# Residue replacements in an antibody Fv directed at an anaphase-promoting complex subunit 2 domain

The starting design was a 237-residue antibody Fv, modelled against a largely helical surface of an anaphase-promoting complex subunit 2 C-terminal domain-containing protein from Protostomia. The target sequence may represent a single domain of that protein. All structures and effects on binding were computed, and none has been tested experimentally.

Target sequence: MFASQVFWSYILGMLTNLGGLSLDRIHSMLRMFALGGVSEAGECTRQQLRHFLEGKLREGQLICEDDLYKLP

Starting design: VH: QVQLVQSGGEVKKPGASVKVSCKASGYISDILIISWVRQAPGQGLEWMGWIDLGESTTKYAQKVQGRVSMTIDTHTSTANMELRSLRSDDTAVYYCAKNEIFLERFTVPLAIDVWGQGTTVTVSS VL: DVVMTQSPLSLPVTLGQPASISCRSSQSLLHSNGNNYVSWFQQRPGQSPRRLIYKASNRDSGVPDRFSGSGSGTDFTLKISRVEAEDVGVYYCMQNLQYPLTFGGGTKVEIK

Predicted structure:
């Protein structure tokens, strides 16, 4: 289990400035934060992230087009 | 340390197109985002857009939207910027520049840091 | 678009004396996270720009400590504590809080 509030704040920042990103890119960037010692991103597996993003899609906080996650 | 090397200068007539290349070399991380910035003679700097070399996604400045295409050749780590329907006021030095990415809460700002040497494009009749 | 207004346009200075360049934005560049998203660049004659300062006050690696940035919100300053001959060129501020990224009009630093 990962700190969903923390991960969501970073994902919001990525999508606000970079636009659509793939699952693998978001995961890679979250791991970069973990290596810097800022968050517990190292506890987030690719499948945990996919499940989290699927939840955000269902809640309408994200859209996904051509395998890129975007803000509505 | 990334180095950016651009293609040579060009002279074009109004209505033509130009394609400027920007090759990245040195240490290249998984995330490389290239901005294009132009500078008309005796003028300041104008941001034209960026391309994310990994995702192939782009963002264009509204002023050039519809006339610009930014693409990538991933095998050579080369970004390309094409500007169509050239006018005399497109005469400028065109720079590619690397964006530094700061991973911060609620924002990931793109901070231009490393610049290519520039490519002079002259549009004259 | 965020307008970045620099002053002065031209700044003749005596070697060894301080120089101060102002940049004012049409909107606050202070993000709710506490950072100001302003960079400063130096363009020496005939060269491409070089970044000096990022996030208003952070000196880039390899930039001499005579360069410093300050300010918050809408008012930002680049200072050169003791101008050297190599500091001749045009200086630009840039905001990267929102798109499009926008630059100031430039300040030309010359030696008297």
């Amino acid at each position: 289990m990962f700190a969903s509030q923390v991960f969501w704040s970073y994902i919001l920042g990525m999508l606000t400035n970079l636009g659509g990103l793939s699952l693998d890119r978001i995961h890679s960037m979250l791991r970069m934060f973990a290596l810097g010692g800022v968050s517990e991103a190292g506890e987030c597996t690719r499948q945990q992230l996919r499940h989290f993003l699927e939840g955000k899609l269902r809640e309408g906080q994200l859209i996904c087009e051509d395998d890129l996650y975007k803000l509505p | 340390q990334v180095q950016l090397v651009q293609s040579g200068g060009e002279v074009k007539k109004p209505g033509a197109s130009v394609k400027v290349s920007c090759k990245a070399s040195g240490y290249i991380s998984d995330i490389l985002i290239i901005s294009w910035v132009r500078q008309a003679p005796g003028q300041g700097l104008e941001w034209m857009g960026w391309i994310d070399l990994g995702e192939s996604t782009t963002k264009y400045a509204q002023k050039v939207q519809g006339r610009v295409s930014m693409t990538i050749d991933t095998h050579t780590s080369t970004a390309n910027m094409e500007l169509r329907s050239l006018r005399s006021d497109d005469t400028a030095v065109y720079y590619c520049a690397k964006n530094e990415i700061f991973l911060e809460r609620f924002t990931v700002p793109l901070a231009i840091d490393v610049w290519g040497q520039g490519t002079t494009v002259t549009v004259s009749s | 678009d965020v307008v970045m207004t620099q002053s002065p346009l031209s700044l003749p200075v005596t070697l060894g004396q301080p120089a101060s360049i102002s940049c004012r934005s049409s909107q606050s560049l202070l993000h709710s996270n506490g950072n100001n998203y302003v960079s400063w660049f130096q363009q020496r004659p005939g060269q491409s720009p070089r970044r000096l300062i990022y996030k208003a006050s952070n000196r880039d690696s390899g930039v001499p400590d005579r360069f410093s940035g300050s300010g918050s919100g809408t008012d930002f300053t680049l200072k050169i504590s003791r101008v050297e001959a190599e500091d001749v060129g045009v200086y630009y501020c840039m905001q990267n809080l929102q798109y499009p990224l926008t630059f100031g009009g430039g300040t030309k630093v010359e030696i008297k």

Antibody residues are labelled HC (heavy chain) or LC (light chain), and residues with neither label belong to the target. Numbering runs sequentially along each chain and follows no antibody scheme.

CDR-H3 supplied much of the starting interface. HC Leu103 lay against Met32 and Phe33, HC Arg105 against Tyr10, HC Phe106 against Ser9, and HC Val108 against Gly13 and Met14. Asn17 accepted or donated hydrogen bonds with HC Thr107, the HC Val108 backbone and LC Tyr99, while neighbouring Leu18 met HC Trp50 and HC Leu110. In CDR-H2, HC Asp52 and HC Glu55 formed salt bridges with Arg25, and in CDR-H1, HC Ile31 rested on Arg25 and Met29. Each variant was made from, and compared with, the best design up to that point, termed the working design.

## 1. HC D52Y/L103V

The double replacement HC D52Y/L103V gave a poorer predicted binder than the starting design. In CDR-H2, HC Tyr52 gave up the salt bridge to Arg25 for contact with Leu21. In CDR-H3, the shorter HC Val103 kept Phe33 but exchanged Met32 for Tyr10 and Met29. The new packing may not have repaid the lost charge pair, although neither replacement was examined alone.

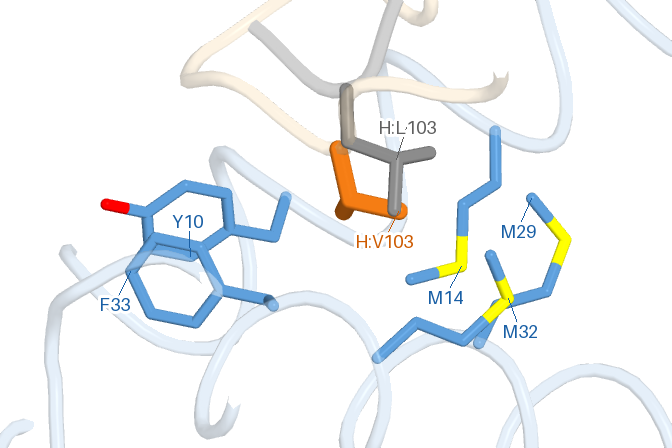
HC L103V with target Tyr10, Met14, Met29, Met32 and Phe33, showing the old side chain in gray, the new one in orange and the target residues in blue. Dashes in these pictures mark polar contacts in a single prediction; some don't hold up in repeat predictions, and the text doesn't count them.

## 2. HC W50P

HC W50P, in CDR-H2, caused a large predicted loss. The indole had rested on Leu18, whereas proline only grazed Asn17. HC Ile33 took up contact with Leu18 amid other repacking, but HC Ile31 left Arg25, HC Arg105 left Tyr10, and the main-chain hydrogen bond between HC Phe106 and Ser9 disappeared. Such scattered changes suggested that the tryptophan helped to set the overall pose, or that proline distorted the local backbone.

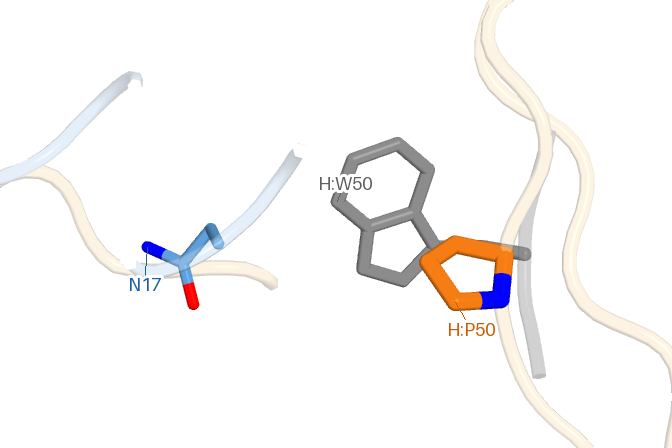
HC W50P beside target Asn17, with the previous binder superimposed on the new pose.

## 3. HC L103P

With HC L103P, the modelled interaction became much weaker. Leucine had covered Met32 and Phe33, but proline scarcely reached Phe33. Further along CDR-H3, HC Phe106 lost its packing and hydrogen bond with Ser9, and HC Thr107 its hydrogen bond to Asn17, although HC Ile33 gained contact with Leu18. Proline restricts backbone rotation and lacks an amide hydrogen, so it probably reshaped the loop as well as removing nonpolar surface.

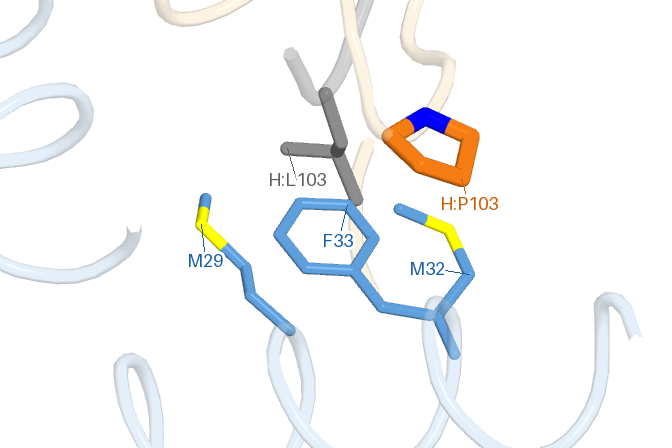
HC L103P with target Met29, Met32 and Phe33.

## 4. HC E104G/L110Y

The CDR-H3 pair HC E104G/L110Y was predicted to be severely damaging. HC Glu104 had only brushed Tyr10 and Phe33, and HC Leu110 had lain against Leu18. The variant could not be placed reliably on the target, so its contacts were unknown. Glycine may have loosened the loop, or tyrosine may have been too bulky beside Leu18.

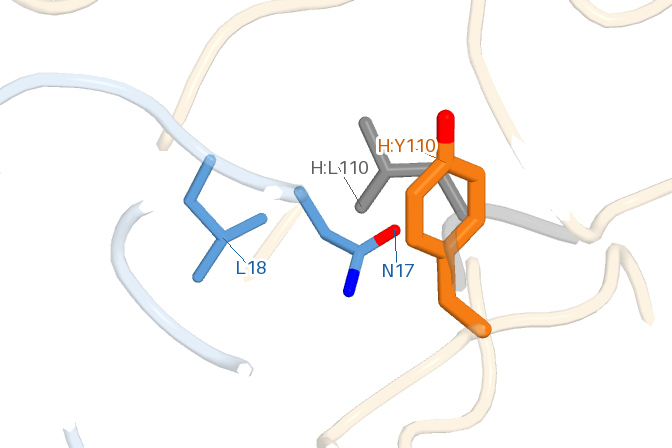
HC L110Y with target Asn17 and Leu18.

## 5. HC L53F

HC L53F produced a predicted gain, and this variant replaced the starting sequence as the working design. Neither leucine nor phenylalanine at this CDR-H2 position touched the target consistently, so the contacts did not explain the result. The aromatic ring might have steadied the loop that presented HC Asp52 and HC Glu55 to Arg25.

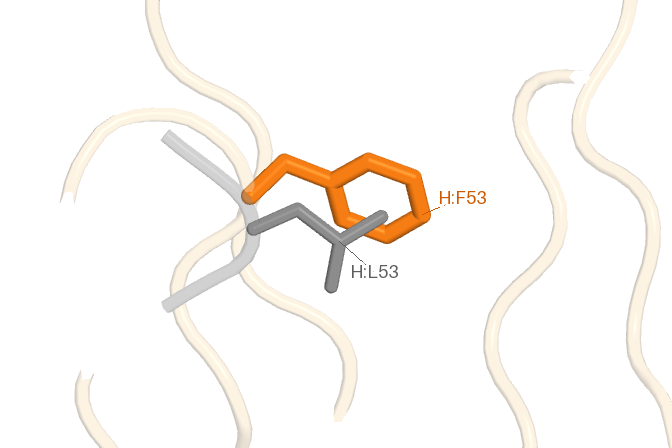
HC L53F, with no target residue near enough to be drawn.

## 6. HC S29P

HC S29P, in CDR-H1, left predicted binding essentially unchanged and was not adopted at this step. Neither residue made lasting contact with the target. Proline was apparently easier to accommodate here than at HC positions 50 and 103, where it had displaced interface side chains.

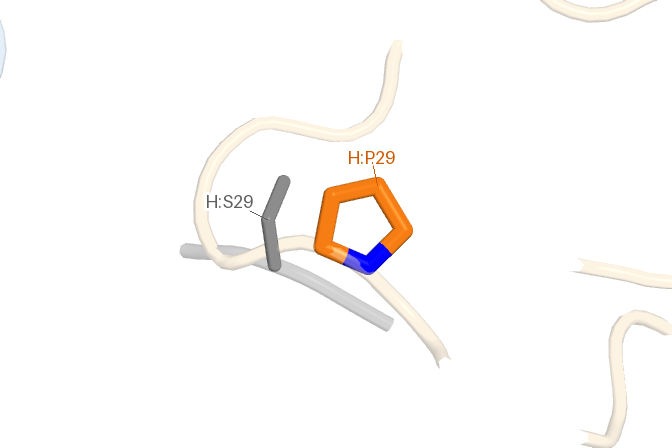
HC S29P, with no target residue within drawing distance.

## 7. HC L110V

HC L110V was predicted to be tolerated, but offered no advantage and was set aside. Leucine had sat against Leu18, while valine, one carbon smaller, only skimmed Asn17 and Leu18. Close packing from this CDR-H3 position therefore seemed dispensable, at least while a branched aliphatic side chain remained.

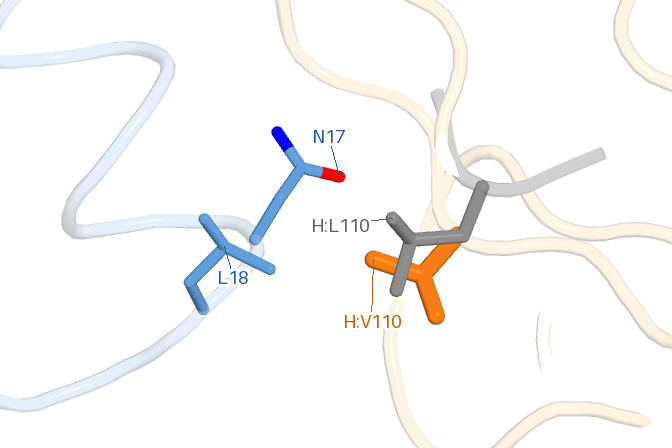
HC L110V with target Asn17 and Leu18.

## 8. HC I31V/V108L

Combining HC I31V/V108L weakened the modelled interaction. In CDR-H1, HC Val31 kept Met29 and reached Met32 but no longer lay along Arg25. In CDR-H3, HC Leu108 retained Met14 and the backbone hydrogen bond to Asn17, lost Gly13, and spread onto Asn17, Leu18 and Met29. Other contacts appeared, including a backbone hydrogen bond from HC Asp30 to Arg25, but the HC Glu55 salt bridge broke. As in variant 1, new packing apparently failed to offset poorer charge pairing at Arg25, though the responsible replacement could not be identified.

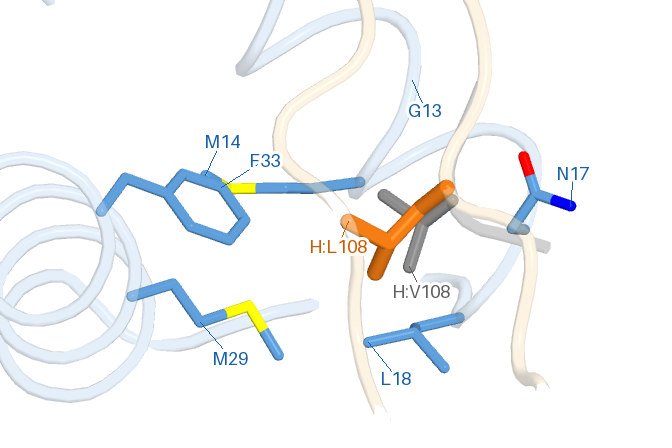
HC V108L with target Gly13, Met14, Asn17, Leu18, Met29 and Phe33.

## 9. HC L103G/L110A

HC L103G/L110A was a far poorer predicted binder. In the working design, HC Leu103 lay on Met29 and Phe33, and HC Leu110 on Leu18. With both truncated, no dependable pose emerged. Stripping so much hydrophobic surface from CDR-H3, while adding the flexibility of glycine, plausibly left the loop unable to settle on the target helices.

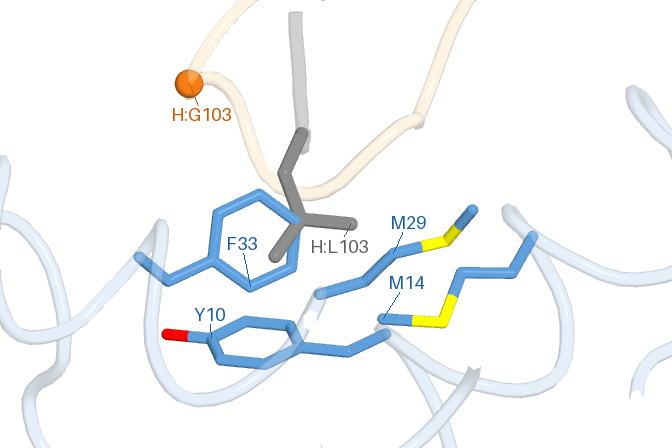
HC L103G with target Tyr10, Met14, Met29 and Phe33.

## 10. HC I33V

A predicted loss followed HC I33V in CDR-H1. Both isoleucine and valine made only glancing contact with Leu18, so the site itself offered little explanation. Elsewhere, HC Ile31 gained Met32 and HC Glu55 lost its salt bridge with Arg25. Removing a single carbon may thus have acted indirectly, by shifting how the neighbouring loops met the target.

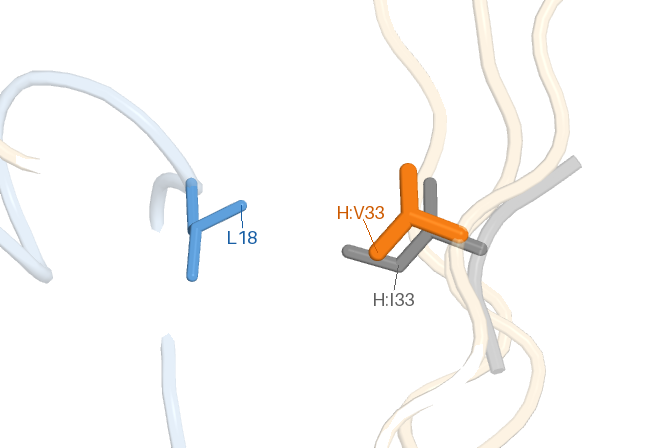
HC I33V with target Leu18.

## 11. HC P109F/LC V38L

HC P109F/LC V38L, in CDR-H3 and CDR-L1 respectively, strengthened the modelled interaction, and both replacements entered the working design. Neither position engaged the target steadily before or after. However, HC Val108 moved from Met14 to Leu18, and HC Ile31 extended to Met32. The larger side chains may have repacked the antibody behind its contact residues, but their separate contributions were unresolved.

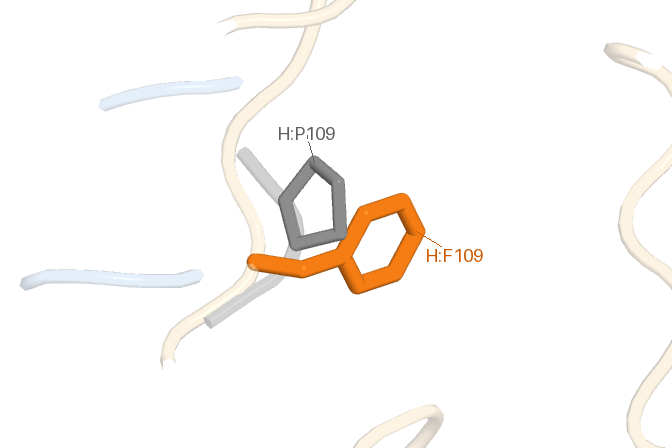
HC P109F, with no target residue close enough to appear.

## 12. HC S29P/S56R

HC S29P/S56R was predicted to be advantageous and was carried forward in full. Neither the CDR-H1 nor the CDR-H2 position held a persistent target contact in either form, leaving the gain without a direct structural explanation. The earlier neutrality of HC S29P pointed towards HC Arg56 or the combination, although the background had since changed and the arginine was never tried alone.

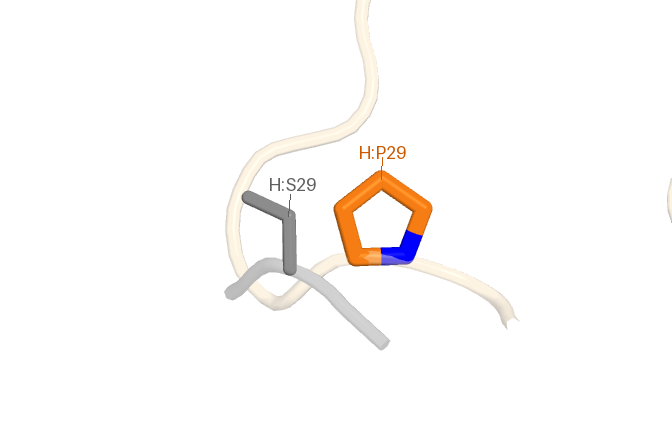
HC S29P, with no target residue near enough to be shown.

## 13. HC W50R

HC W50R made the design a poorer predicted binder. Arginine formed a hydrogen bond to the Leu18 backbone in place of the tryptophan's packing on that residue, and HC Ile31 lost contact with Met29. Together with variant 2, this suggested that Leu18 was better served by a broad nonpolar face. A charged group is costly to remove from water, and the hydrogen bond may not have covered that cost.

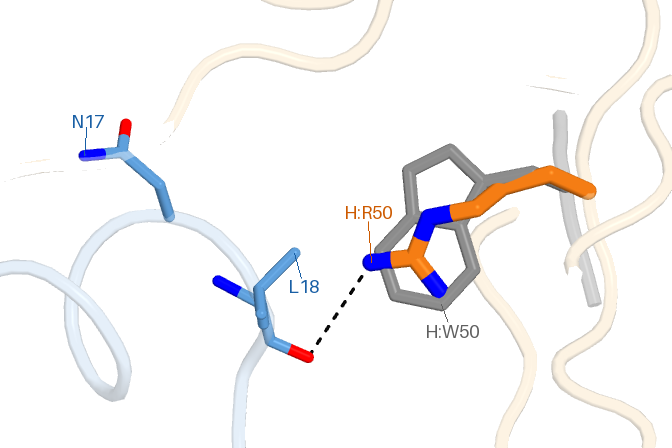
HC W50R with target Asn17 and Leu18.

## 14. HC I31N/F106I

HC I31N/F106I brought a large predicted loss. HC Asn31 stayed against Arg25 and hydrogen-bonded to it and to Ser28, but abandoned Met29 and Met32. Where HC Phe106 had covered Ser9 and Tyr10, isoleucine made only marginal contact with Ser9 and Gly13. HC Val108 also traded Phe33 for Met14, and LC Tyr99 lost its hydrogen bond to the Asn17 backbone. Both replacements reduced packing on the helices, which the new polar bonds seemingly could not make good.

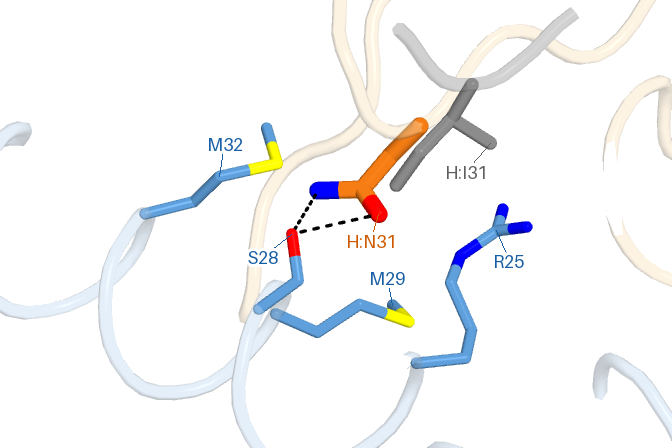
HC I31N with target Arg25, Ser28, Met29 and Met32.

## 15. HC I31M/E55L

The modelled interaction was about as strong with HC I31M/E55L, and the working design was retained. HC Met31 preserved the isoleucine's contacts with Arg25, Met29 and Met32. HC Leu55 lost the glutamate's hydrogen bonds to Ser22 and its salt bridge, but still lay against Arg25 and added Leu21. That salt bridge was therefore not indispensable. Unlike in variants 8 and 10, the acid itself was gone, so no unpaired charge remained at this position, and packing by either new residue may have compensated.

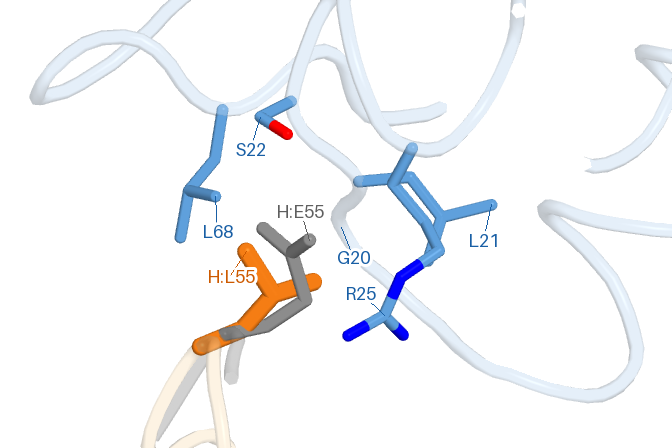
HC E55L with target Gly20, Leu21, Ser22, Arg25 and Leu68.

## 16. HC T107N/LC L38V

HC T107N/LC L38V, which restored the original light chain, was predicted to be neutral and was not kept. HC Asn107 lost the threonine's hydrogen bond to Asn17 and lightly touched Gly13 and Phe33, while LC position 38 still had no stable target contact. LC Tyr99 gained a hydrogen bond to Asn17, and HC Val108 regained Met14, which may have balanced the loss. The result hinted that LC Leu38 mattered less than HC Phe109, but the reversion was not isolated.

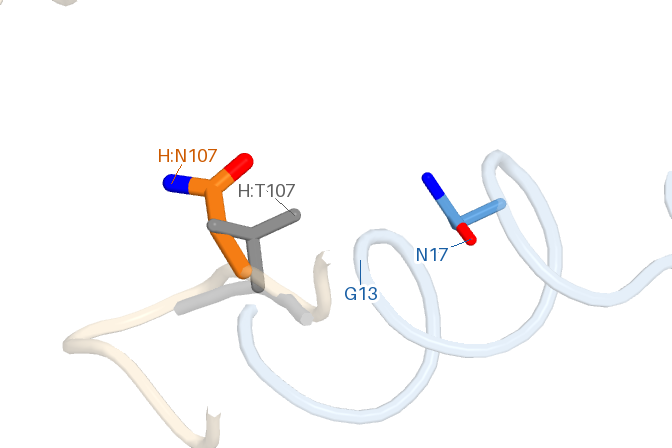
HC T107N with target Gly13 and Asn17.

## The final design and the preferences of the target

The best design was variant 12, which carried HC S29P/L53F/S56R/P109F and LC V38L. It was a far better predicted binder than the starting design, and its interface was modelled with confidence.

Final design: VH: QVQLVQSGGEVKKPGASVKVSCKASGYIPDILIISWVRQAPGQGLEWMGWIDFGERTTKYAQKVQGRVSMTIDTHTSTANMELRSLRSDDTAVYYCAKNEIFLERFTVFLAIDVWGQGTTVTVSS VL: DVVMTQSPLSLPVTLGQPASISCRSSQSLLHSNGNNYLSWFQQRPGQSPRRLIYKASNRDSGVPDRFSGSGSGTDFTLKISRVEAEDVGVYYCMQNLQYPLTFGGGTKVEIK

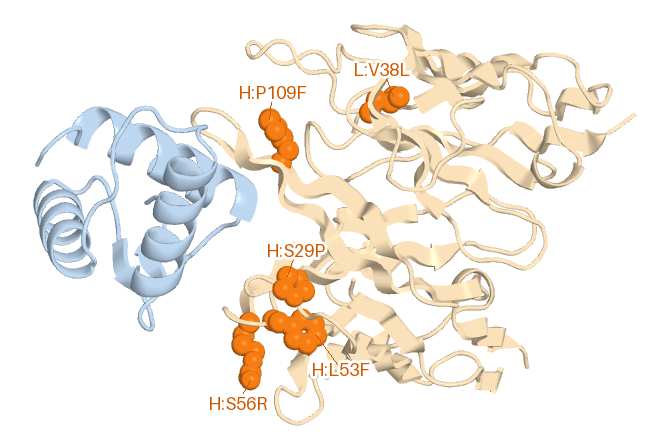
The whole final complex, with the target in pale blue, the binder in pale orange and the side chains that differ from the start as orange spheres.

None of the retained replacements contacted the target steadily, so they presumably acted by supporting the residues that did. The predictions thus favoured keeping the contact side chains and varying the positions around them.

On the helices, the predictions favoured substantial nonpolar side chains: isoleucine or methionine at HC 31 against Arg25, Met29 and Met32, leucine at HC 103 against Met32 and Phe33, and phenylalanine at HC 106 against Ser9 and Tyr10. Leu18 was best covered by HC Trp50, together with HC Val108, which also reached Phe33, and HC Leu110, where valine was tolerated.

Polar partners completed the final interface. HC Asp52 and HC Glu55 paired with Arg25, HC Arg105 paired with Glu40, and HC Thr107, the HC Val108 backbone and LC Tyr99 hydrogen-bonded to Asn17. The bonds from HC 55 and HC 107 appeared replaceable when other contacts arose. The predictions disfavoured proline at HC 50 or 103, arginine at HC 50 and shortening of HC Ile33. On the less certain evidence of paired replacements, they also argued against truncating both contacting CDR-H3 leucines, putting glycine into that loop, removing the HC Asp52 charge, or trading hydrophobic cover of the helices for hydrogen bonds.